# Mutating an antibody Fv against Csm2

The starting design is an antibody Fv modelled against helices of Csm2, a subunit of a bacterial CRISPR complex. Its heavy chain (HC) and light chain (LC) are each numbered sequentially.

Target sequence: MPLFGSSEQLVKEAEEIAKQLGKVKTHQLRRIYSQVSSIYHQSEQNFGDAKSRLVLLKPQLAYAKSRNPHLKPLTERLINLIGQVRDDTENLKEFYQFVQSVVAYHKEERREER

Starting design: VH: QVQLQQSRAELARPGASVKMSCKASGYNFTDYDIQWVKQRPGQALEWIGYIYPGNGFTKNNQKFKDKATLTADKSSSTAYMQLSSLTSDDSAVYYCARGNTGLGYWGQGTTLTVSS VL: DIVLTQSPAILSVTPGDSVSLSCRASQSVYKSLHWYQQRSHESPRLLITYANQLASGIPSRFSGNGSGTDFTLNINSVETEDFGMYFCQQTYTDPETFGGGTKLEIK

Backbone model:
Amino acid sequence: MPLFGSSEQLVKEAEEIAKQLGKVKTHQLRRIYSQVSSIYHQSEQNFGDAKSRLVLLKPQLAYAKSRNPHLKPLTERLINLIGQVRDDTENLKEFYQFVQSVVAYHKEERREER
Amino acid sequence: QVQLQQSRAELARPGASVKMSCKASGYNFTDYDIQWVKQRPGQALEWIGYIYPGNGFTKNNQKFKDKATLTADKSSSTAYMQLSSLTSDDSAVYYCARGNTGLGYWGQGTTLTVSS
Amino acid sequence: DIVLTQSPAILSVTPGDSVSLSCRASQSVYKSLHWYQQRSHESPRLLITYANQLASGIPSRFSGNGSGTDFTLNINSVETEDFGMYFCQQTYTDPETFGGGTKLEIK
């Protein structure tokens, strides 16, 4: 079962999540993306090891939320998606593309300068 | 198996405080939030807040900010909720729950009765 | 706070009927909408997570759909153990909130 019904649905959901992350700093999202990217690219050579790292991402996402609660819309969705990847390499690719799309749509809220 | 065992029913007087417990087993206690939920008889569920036992971080519903204090003891895998300045409105069943996406694991509930 | 309005408040049916329960959010909650069953004197039981994902151990006669503000829980061919209360919950925006519930009772 694919994680998303289409590439259009994947992108739409990523944009919707990104709109809720205005109070999240770019470097926080880049840390999450870096981990996901590393897992995905490892899966091209060793899916079993990549899958183990993916499952272990769940508590790391819970920890990230504890440090910045504004991550909640993203961390909840990612934990849910991780459970749906199962042993499917195409699902892991969609998971990676989703996180990549969230980062691509993300815009930090501007703060008033003094 | 994931289990959340809650403490026994409490009877309290107005103005008192009570502390109820939620003992977790079957998973790594420090890795997931414990959430607390209130249910008055015949009423909807109300979200109180959560604690991340890994570092003690909590977030409460503003409604319960001065009412409920959430703590956790890693060594006993037990989460606690203290309710202060009790009134009859605090009479309810209180649940602890753990959830990945939604609340998939629930304690059996602790009934609090506040009577004058 | 996001208000979740469930309708109908009471739904009376005969076993074997198929029913739909509604949950409407006061603003978009995306897909962060979950459904629970609560039988008399029991803890809530998770049925559906993220609008349409069947929780582990839940019979396939339960299904969910919707996104944004309008959500539906479907029960195909109600069984006697299905009578009780049904709640929706949103986790999109803090504070998390629950609907007022729909009571499913025998006709």

The HC covers the target from Pro59 to Pro69. HC Tyr50, Tyr52 and Phe57 supply aromatic packing, HC Asp33 forms a salt bridge with target Lys65, and the third HC loop reaches target Ile79 and Asn80. The LC spans two other stretches of the target, Glu13 to Gln20 and Lys72 to Gln84, with tyrosines, hydrogen bonds and salt bridges.

Every structure and binding outcome here is a computer prediction, not a measurement. Each trial is compared with the parent sequence, meaning the best design so far.

## Trial 1: HC F57V

HC Phe57, in CDR-H2, packs against target Ser66 and Pro69. With valine there, predicted binding is greatly reduced, and the mutation is dropped. The variant has no reliable pose from which to read contacts. Aromatic rings stack well on proline, and valine is probably too short to cover the same surface.

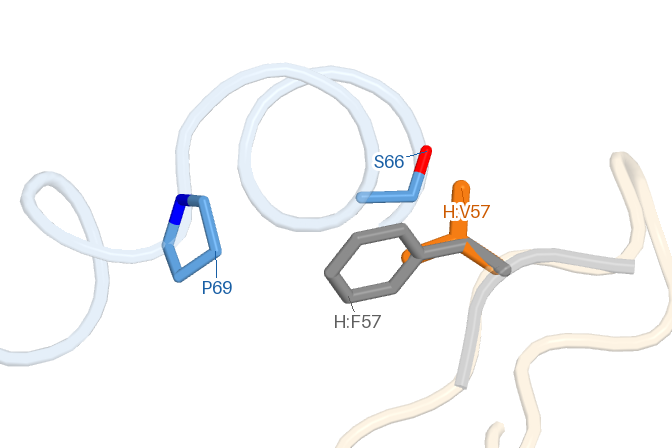
HC F57V is overlaid on the parent pose near Ser66 and Pro69, with the old side chain gray, the new one orange and target residues blue. Dashes in these pictures mark polar contacts in a single prediction; the text counts only contacts that most of the models share.

## Trial 2: LC Q53T and LC T91G

LC Gln53, in CDR-L2, packs against and hydrogen bonds to target Gln84, while LC Thr91, in CDR-L3, hydrogen bonds to target Glu76. The pair is expected to reduce affinity sharply and is not kept. The complex becomes uncertain. Glycine cannot replace the threonine hydroxyl, but this trial alone cannot apportion the loss.

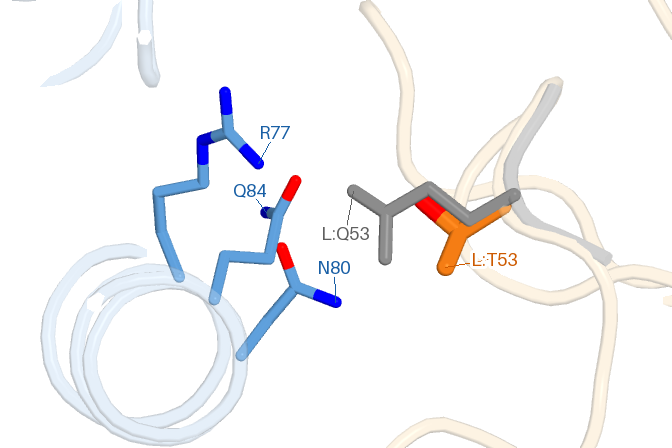
LC Q53T is shown on the parent pose with target Arg77, Asn80 and Gln84.

## Trial 3: HC N55G and LC Y30R

HC Asn55, in CDR-H2, hydrogen bonds to target Ser66. LC Tyr30, in CDR-L1, hydrogen bonds to target Glu13 and packs against Glu13, Glu16 and Ile17. Predicted binding is much reduced, so the parent sequence stays. No dependable pose emerges. Arginine might seem suited to the glutamates, but losing the ring, the asparagine's hydrogen bond or both may outweigh that attraction.

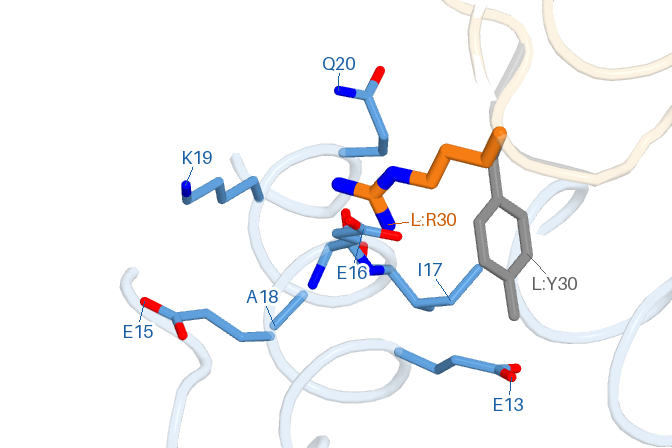
LC Y30R is shown on the parent pose beside target residues including Glu13, Glu16, Ile17 and Gln20.

## Trial 4: LC D94M

LC Asp94, in CDR-L3, forms a salt bridge with target Lys72. Methionine is expected to reduce affinity substantially and is discarded. Its contacts cannot be assigned, but a neutral side chain cannot balance the lysine's charge, which likely explains the loss.

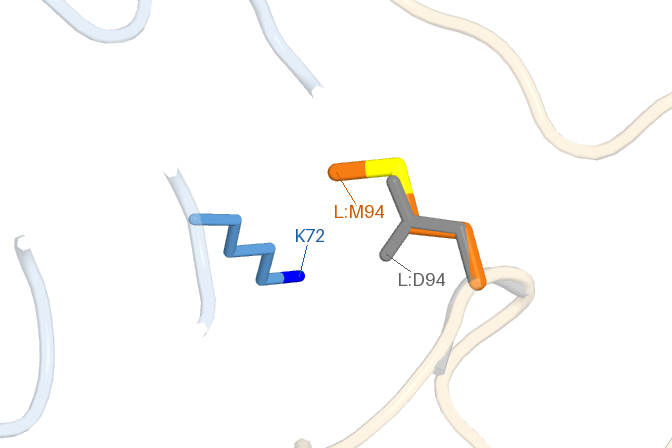
LC D94M is shown on the parent pose next to target Lys72.

## Trial 5: HC Y32N and HC D33V

In CDR-H1, HC Tyr32 only grazes target Lys58, while HC Asp33 pairs with target Lys65. Mutating both leaves predicted binding strongly reduced, and neither is retained. The placement of the Fv is unresolved. Removing the salt bridge is one plausible cause, though the tyrosine may matter too.

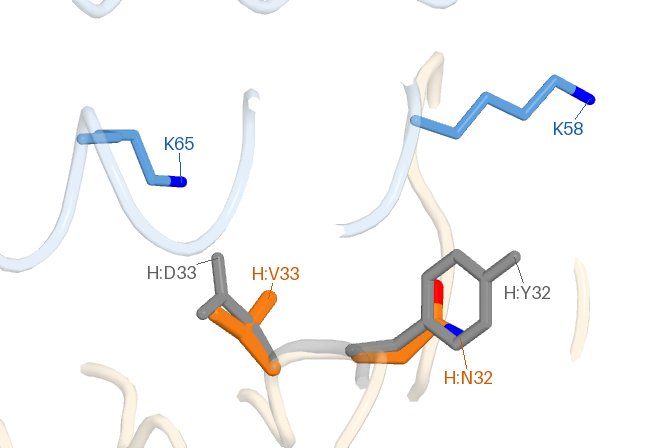
HC Y32N and D33V are shown on the parent pose with target Lys58 and Lys65.

## Trial 6: HC Y52N and LC D94S

HC Tyr52, in CDR-H2, lies against target Ala62, Tyr63 and Ser66, and LC Asp94 pairs with target Lys72. These mutations are expected to reduce affinity by a wide margin and are set aside. There is no trustworthy pose. Serine, like methionine, lacks the charge, while asparagine offers far less packing surface than tyrosine, so either could contribute.

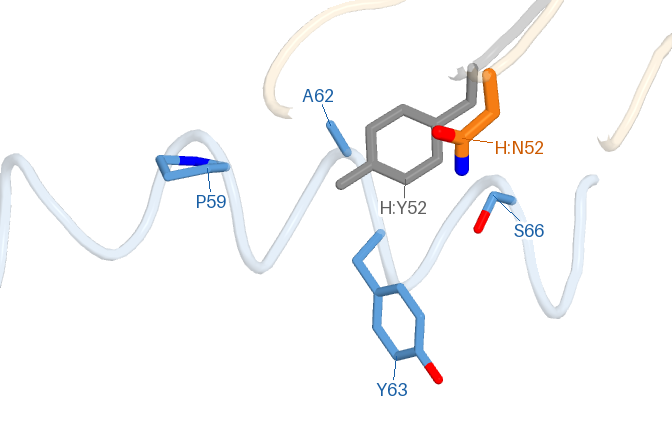
HC Y52N is shown on the parent pose with target Pro59, Ala62, Tyr63 and Ser66.

## Trial 7: LC Y30F

This mutation keeps the ring of LC Tyr30 but removes the hydroxyl that bonds to target Glu13. Predicted binding is greatly reduced, and tyrosine stays. The variant cannot be placed with confidence. A ring alone appears insufficient, perhaps because a polar tip better suits this glutamate-rich surface.

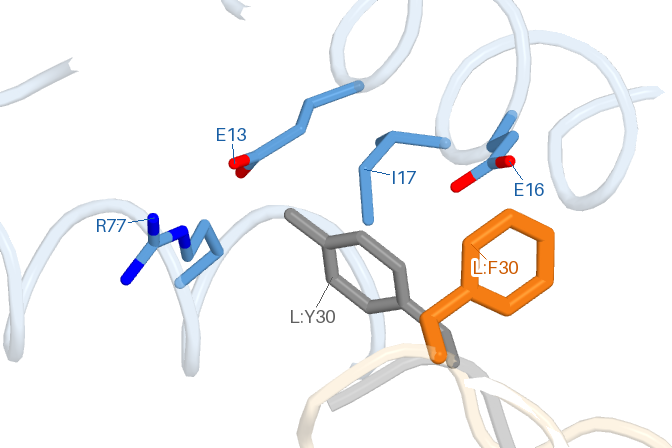
LC Y30F is shown on the parent pose with target Glu13, Glu16, Ile17 and Arg77.

## Trial 8: HC Y50D

HC Tyr50, in CDR-H2, packs against target Lys65. Aspartate is expected to reduce affinity severely, so the parent sequence stands. No clear pose supports a new salt bridge. The lysine already has HC Asp33 as a partner and may gain more from a ring along its aliphatic stem than from a second acid.

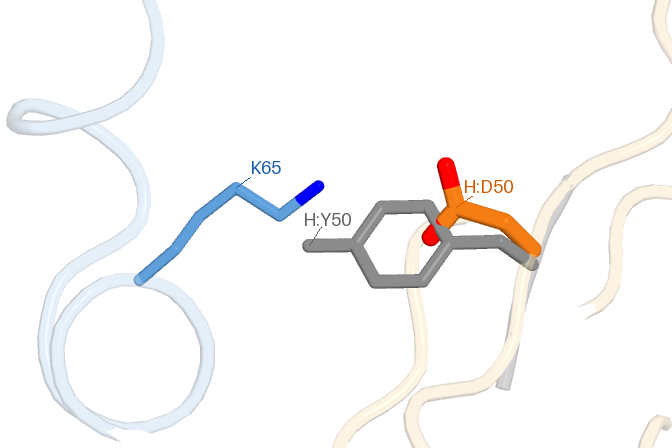
HC Y50D is shown on the parent pose beside target Lys65.

## Trial 9: LC Y30H and LC T91N

LC Tyr30 and Thr91 hydrogen bond to target Glu13 and Glu76, respectively, and the tyrosine also packs on its helix. With histidine and asparagine, predicted binding is markedly reduced, and both are dropped. The new contacts are unknown. Both replacements can donate hydrogen bonds, but one or both may have the wrong reach or shape.

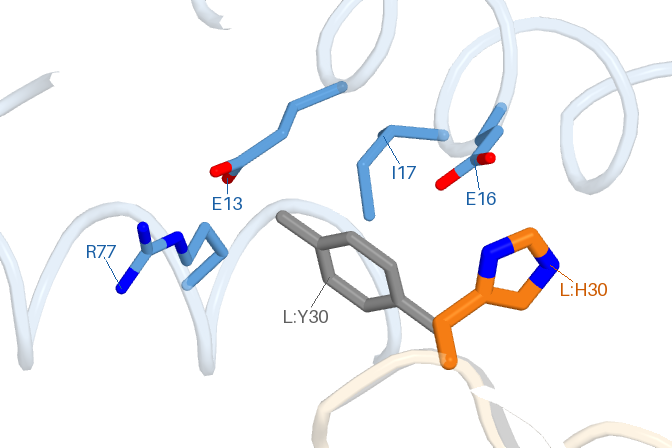
LC Y30H is shown on the parent pose with target Glu13, Glu16, Ile17 and Arg77.

## Trial 10: LC Y50D

LC Tyr50, in CDR-L2, rests on target Glu76, Arg77 and Asn80. The mutation is expected to reduce affinity heavily and is rejected. The model offers no firm pose. Aspartate probably sacrifices broad packing, and repulsion from Glu76 could offset any attraction to Arg77.

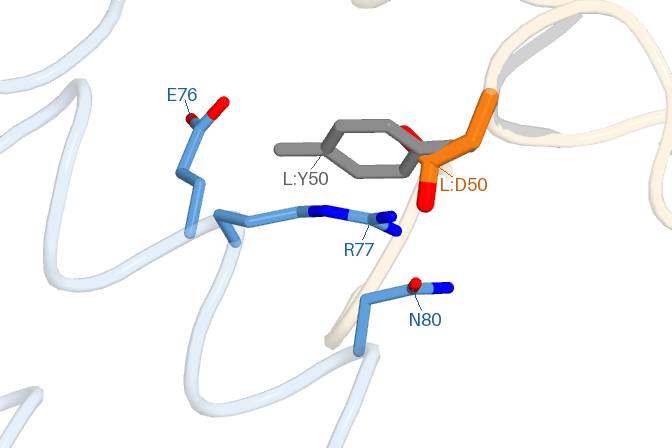
LC Y50D is shown on the parent pose with target Glu76, Arg77 and Asn80.

## Trial 11: HC D31G and HC Y32F

HC Asp31 packs against target Pro59, and neighboring HC Tyr32 brushes target Lys58. Predicted binding is far reduced, leaving the parent sequence in place. The binding mode is uncertain. Glycine removes a contact and may loosen CDR-H1, but its effect cannot be separated from that of the missing tyrosine hydroxyl.

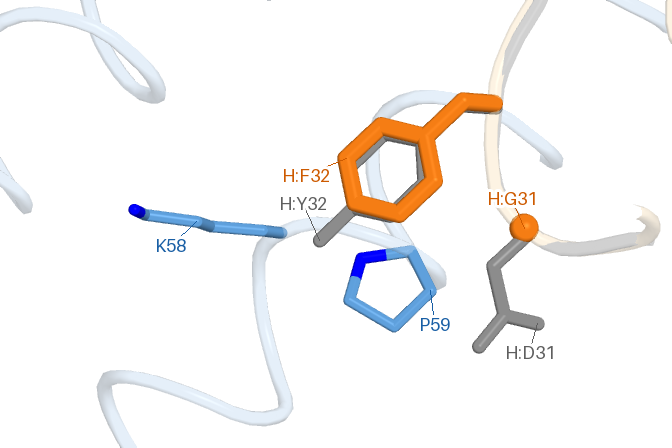
HC D31G and Y32F are shown on the parent pose with target Lys58 and Pro59.

## Trial 12: HC N100F

HC Asn100, in CDR-H3, packs against target Ile79. Phenylalanine is expected to reduce affinity greatly and is not adopted. No convincing complex results. Although isoleucine is a natural hydrophobic partner, the ring may be too bulky here or may disturb the loop.

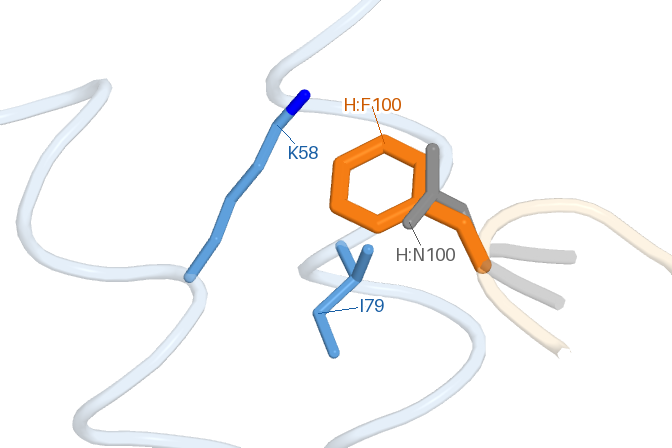
HC N100F is shown on the parent pose with target Lys58 and Ile79.

## Trial 13: HC Y32D

HC Tyr32, which makes only glancing contact with target Lys58, becomes aspartate. Predicted binding is sharply reduced, so tyrosine remains. The pose is unreliable, and the original contact is too slight to explain the loss. The tyrosine may instead help shape CDR-H1.

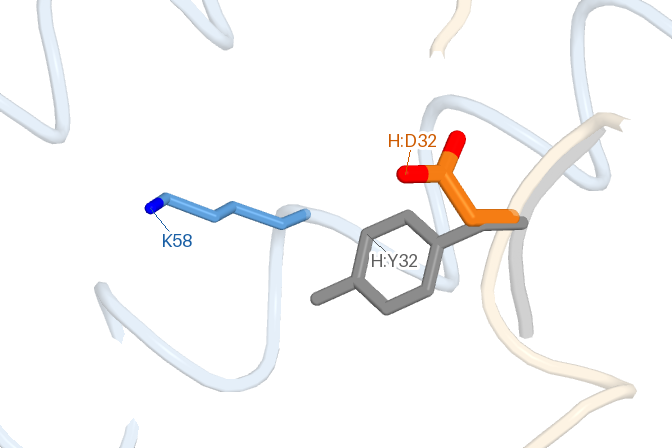
HC Y32D is shown on the parent pose near target Lys58.

## Trial 14: HC T101S and LC Q53T

HC Thr101, in CDR-H3, packs against target Ile79 and Asn80, and LC Gln53 hydrogen bonds to target Gln84. Predicted binding is improved, and this variant becomes the parent sequence.

HC Ser101 makes a backbone hydrogen bond with target Glu76, while LC Thr53 has no consistent target contact. The pose shifts, so that HC Asp31 leaves target Pro59 for a salt bridge with Lys58, and HC Tyr32 packs against target Ile79. HC Tyr50 loses its packing on target Lys65, as does HC Tyr52 on target Tyr63. Dropping the threonine's methyl may let CDR-H3 settle closer, but neither mutation is tested alone.

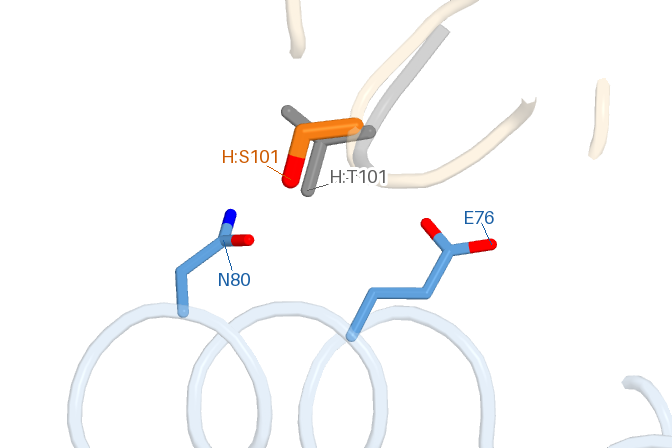
HC T101S is shown with target Glu76 and Asn80, the earlier binder overlaid on the variant's pose.

## Trial 15: LC Y92V

LC Tyr92, in CDR-L3, packs against target His70 in the current pose, having started against Gln20. Valine is expected to enhance affinity greatly and joins the parent sequence.

LC Val92 itself only skims target Gln20, but the pose moves again. HC Asp31, Tyr50 and Tyr52 regain their packing on target Pro59, Lys65 and Tyr63, respectively. The HC Asp31 contacts with Lys58 and the HC Tyr32 contact with Ile79 disappear. The benefit is probably indirect, with a smaller side chain letting the whole Fv seat better.

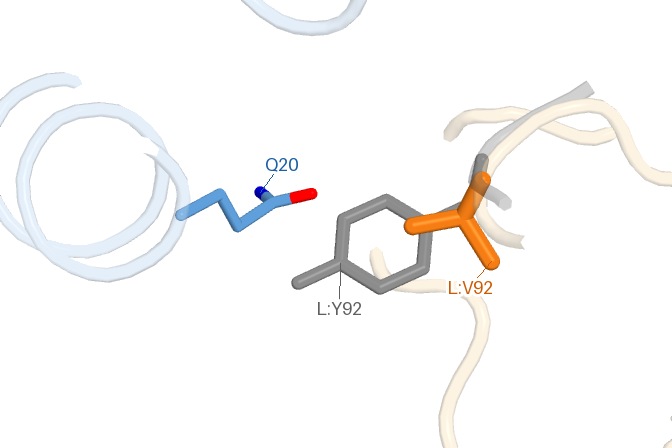
LC Y92V is shown with target Gln20, the earlier binder overlaid on the variant's pose.

## Trial 16: HC Y32F and LC S32D

HC Tyr32 now lightly touches target Lys58 and Pro59, and LC Ser32, in CDR-L1, hydrogen bonds to target Glu76. Predicted binding is strongly reduced, and neither mutation is kept. The Fv has no well-defined position. Aspartate would confront Glu76 with a like charge, but Y32F also appeared in an unfavorable pair earlier and may share responsibility.

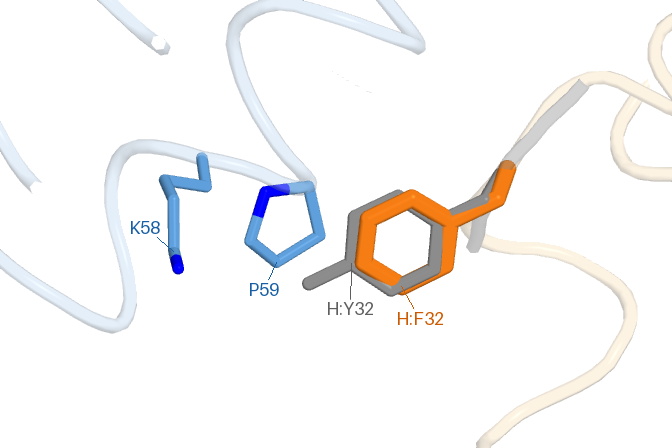
HC Y32F is shown on the parent pose with target Lys58 and Pro59.

## Trial 17: LC T91G

LC Thr91, still hydrogen bonded to target Glu76, becomes glycine, this time alone. The mutation is expected to reduce affinity substantially, so threonine stays.

The pose shifts, and LC Gly91 has only a faint contact with target Asp87. The Glu76 bond is gone, along with the salt bridge from LC Lys31 to target Glu13 and the packing of LC Tyr50 on target Asn80. Threonine appears to anchor the LC, suggesting that T91G could account for the loss in trial 2.

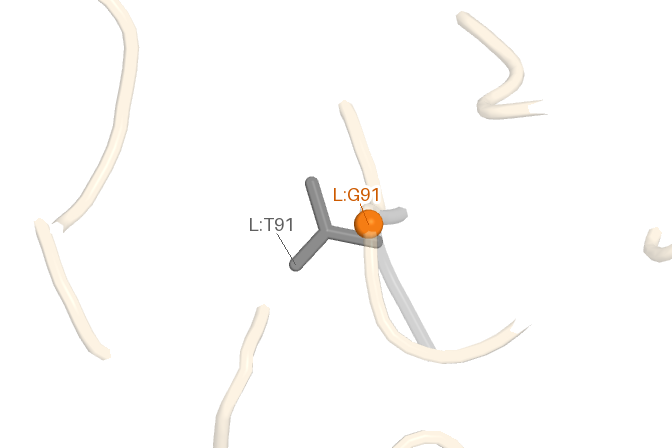
LC T91G is shown with the earlier binder overlaid on the variant's pose, with no target residue near enough to draw.

## Trial 18: HC F57R

HC Phe57 still packs against target Ser66 and Pro69. With arginine, predicted binding is greatly reduced, and the parent sequence is retained. The model cannot settle on a pose. Neither a short hydrophobic side chain nor a long charged one substitutes here, which suggests that the flat ring matters.

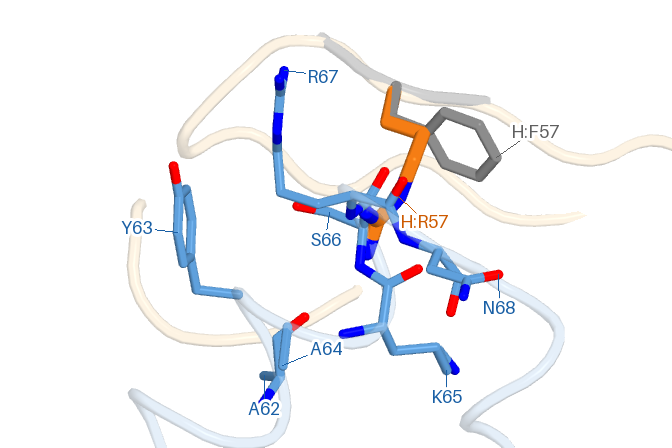
HC F57R is shown on the parent pose beside target residues Ala62 through Asn68.

## The final design

The best design carries HC T101S, LC Q53T and LC Y92V, and its predicted binding is greatly improved over the start.

Final design: VH: QVQLQQSRAELARPGASVKMSCKASGYNFTDYDIQWVKQRPGQALEWIGYIYPGNGFTKNNQKFKDKATLTADKSSSTAYMQLSSLTSDDSAVYYCARGNSGLGYWGQGTTLTVSS VL: DIVLTQSPAILSVTPGDSVSLSCRASQSVYKSLHWYQQRSHESPRLLITYANTLASGIPSRFSGNGSGTDFTLNINSVETEDFGMYFCQQTVTDPETFGGGTKLEIK

Its interface is confidently modelled. HC Ser101 hydrogen bonds to the backbone of target Glu76 and packs against Glu76, Ile79 and Asn80. LC Thr53 now bonds to target Gln84, and LC framework Thr49 to Asn80. LC Tyr30 packs on target Glu16 and Gln20 without its original Glu13 bond, so that bond may not fully explain the preference for tyrosine.

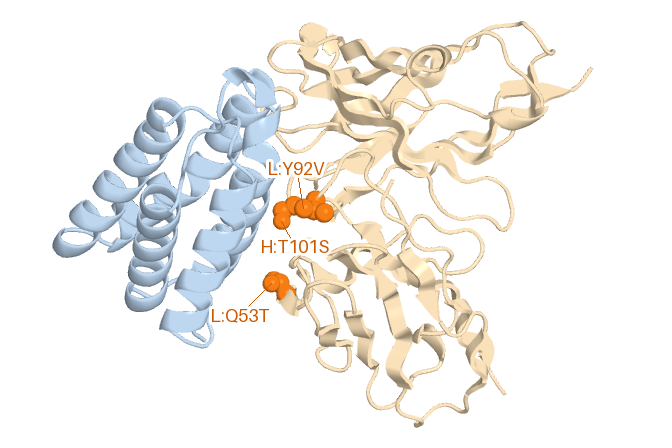
The final complex has the target pale blue, the binder pale orange and the mutated side chains as orange spheres.

## What Csm2 wants from a binder

The predictions favor neutral hydrogen bond donors around target Glu76, supplied by LC Ser32, His34 and Thr91. They favor acids facing the target's lysines, with LC Asp94 and Glu96 at Lys72 and HC Asp33 at Lys65, though only Asp94 is tested alone. LC Lys31 complements target Glu13, despite lying near the like charge of Arg77.

Aromatic residues carry the packing. The predictions support HC Tyr50 on target Lys65, HC Phe57 on Pro69, LC Tyr50 on Glu76, Arg77 and Asn80, and LC Tyr30 on the helix bearing Glu16. HC Tyr52 and the lightly engaged HC Tyr32 also look worth keeping.

Smaller side chains are favored in some places, namely valine at LC 92 and, as a pair, serine at HC 101 with threonine at LC 53. The predictions argue against a bulky ring at HC 100, removing the hydroxyl at LC 91 or the charge at LC 94, and trading an interface ring for a charged side chain merely because an opposite charge is nearby.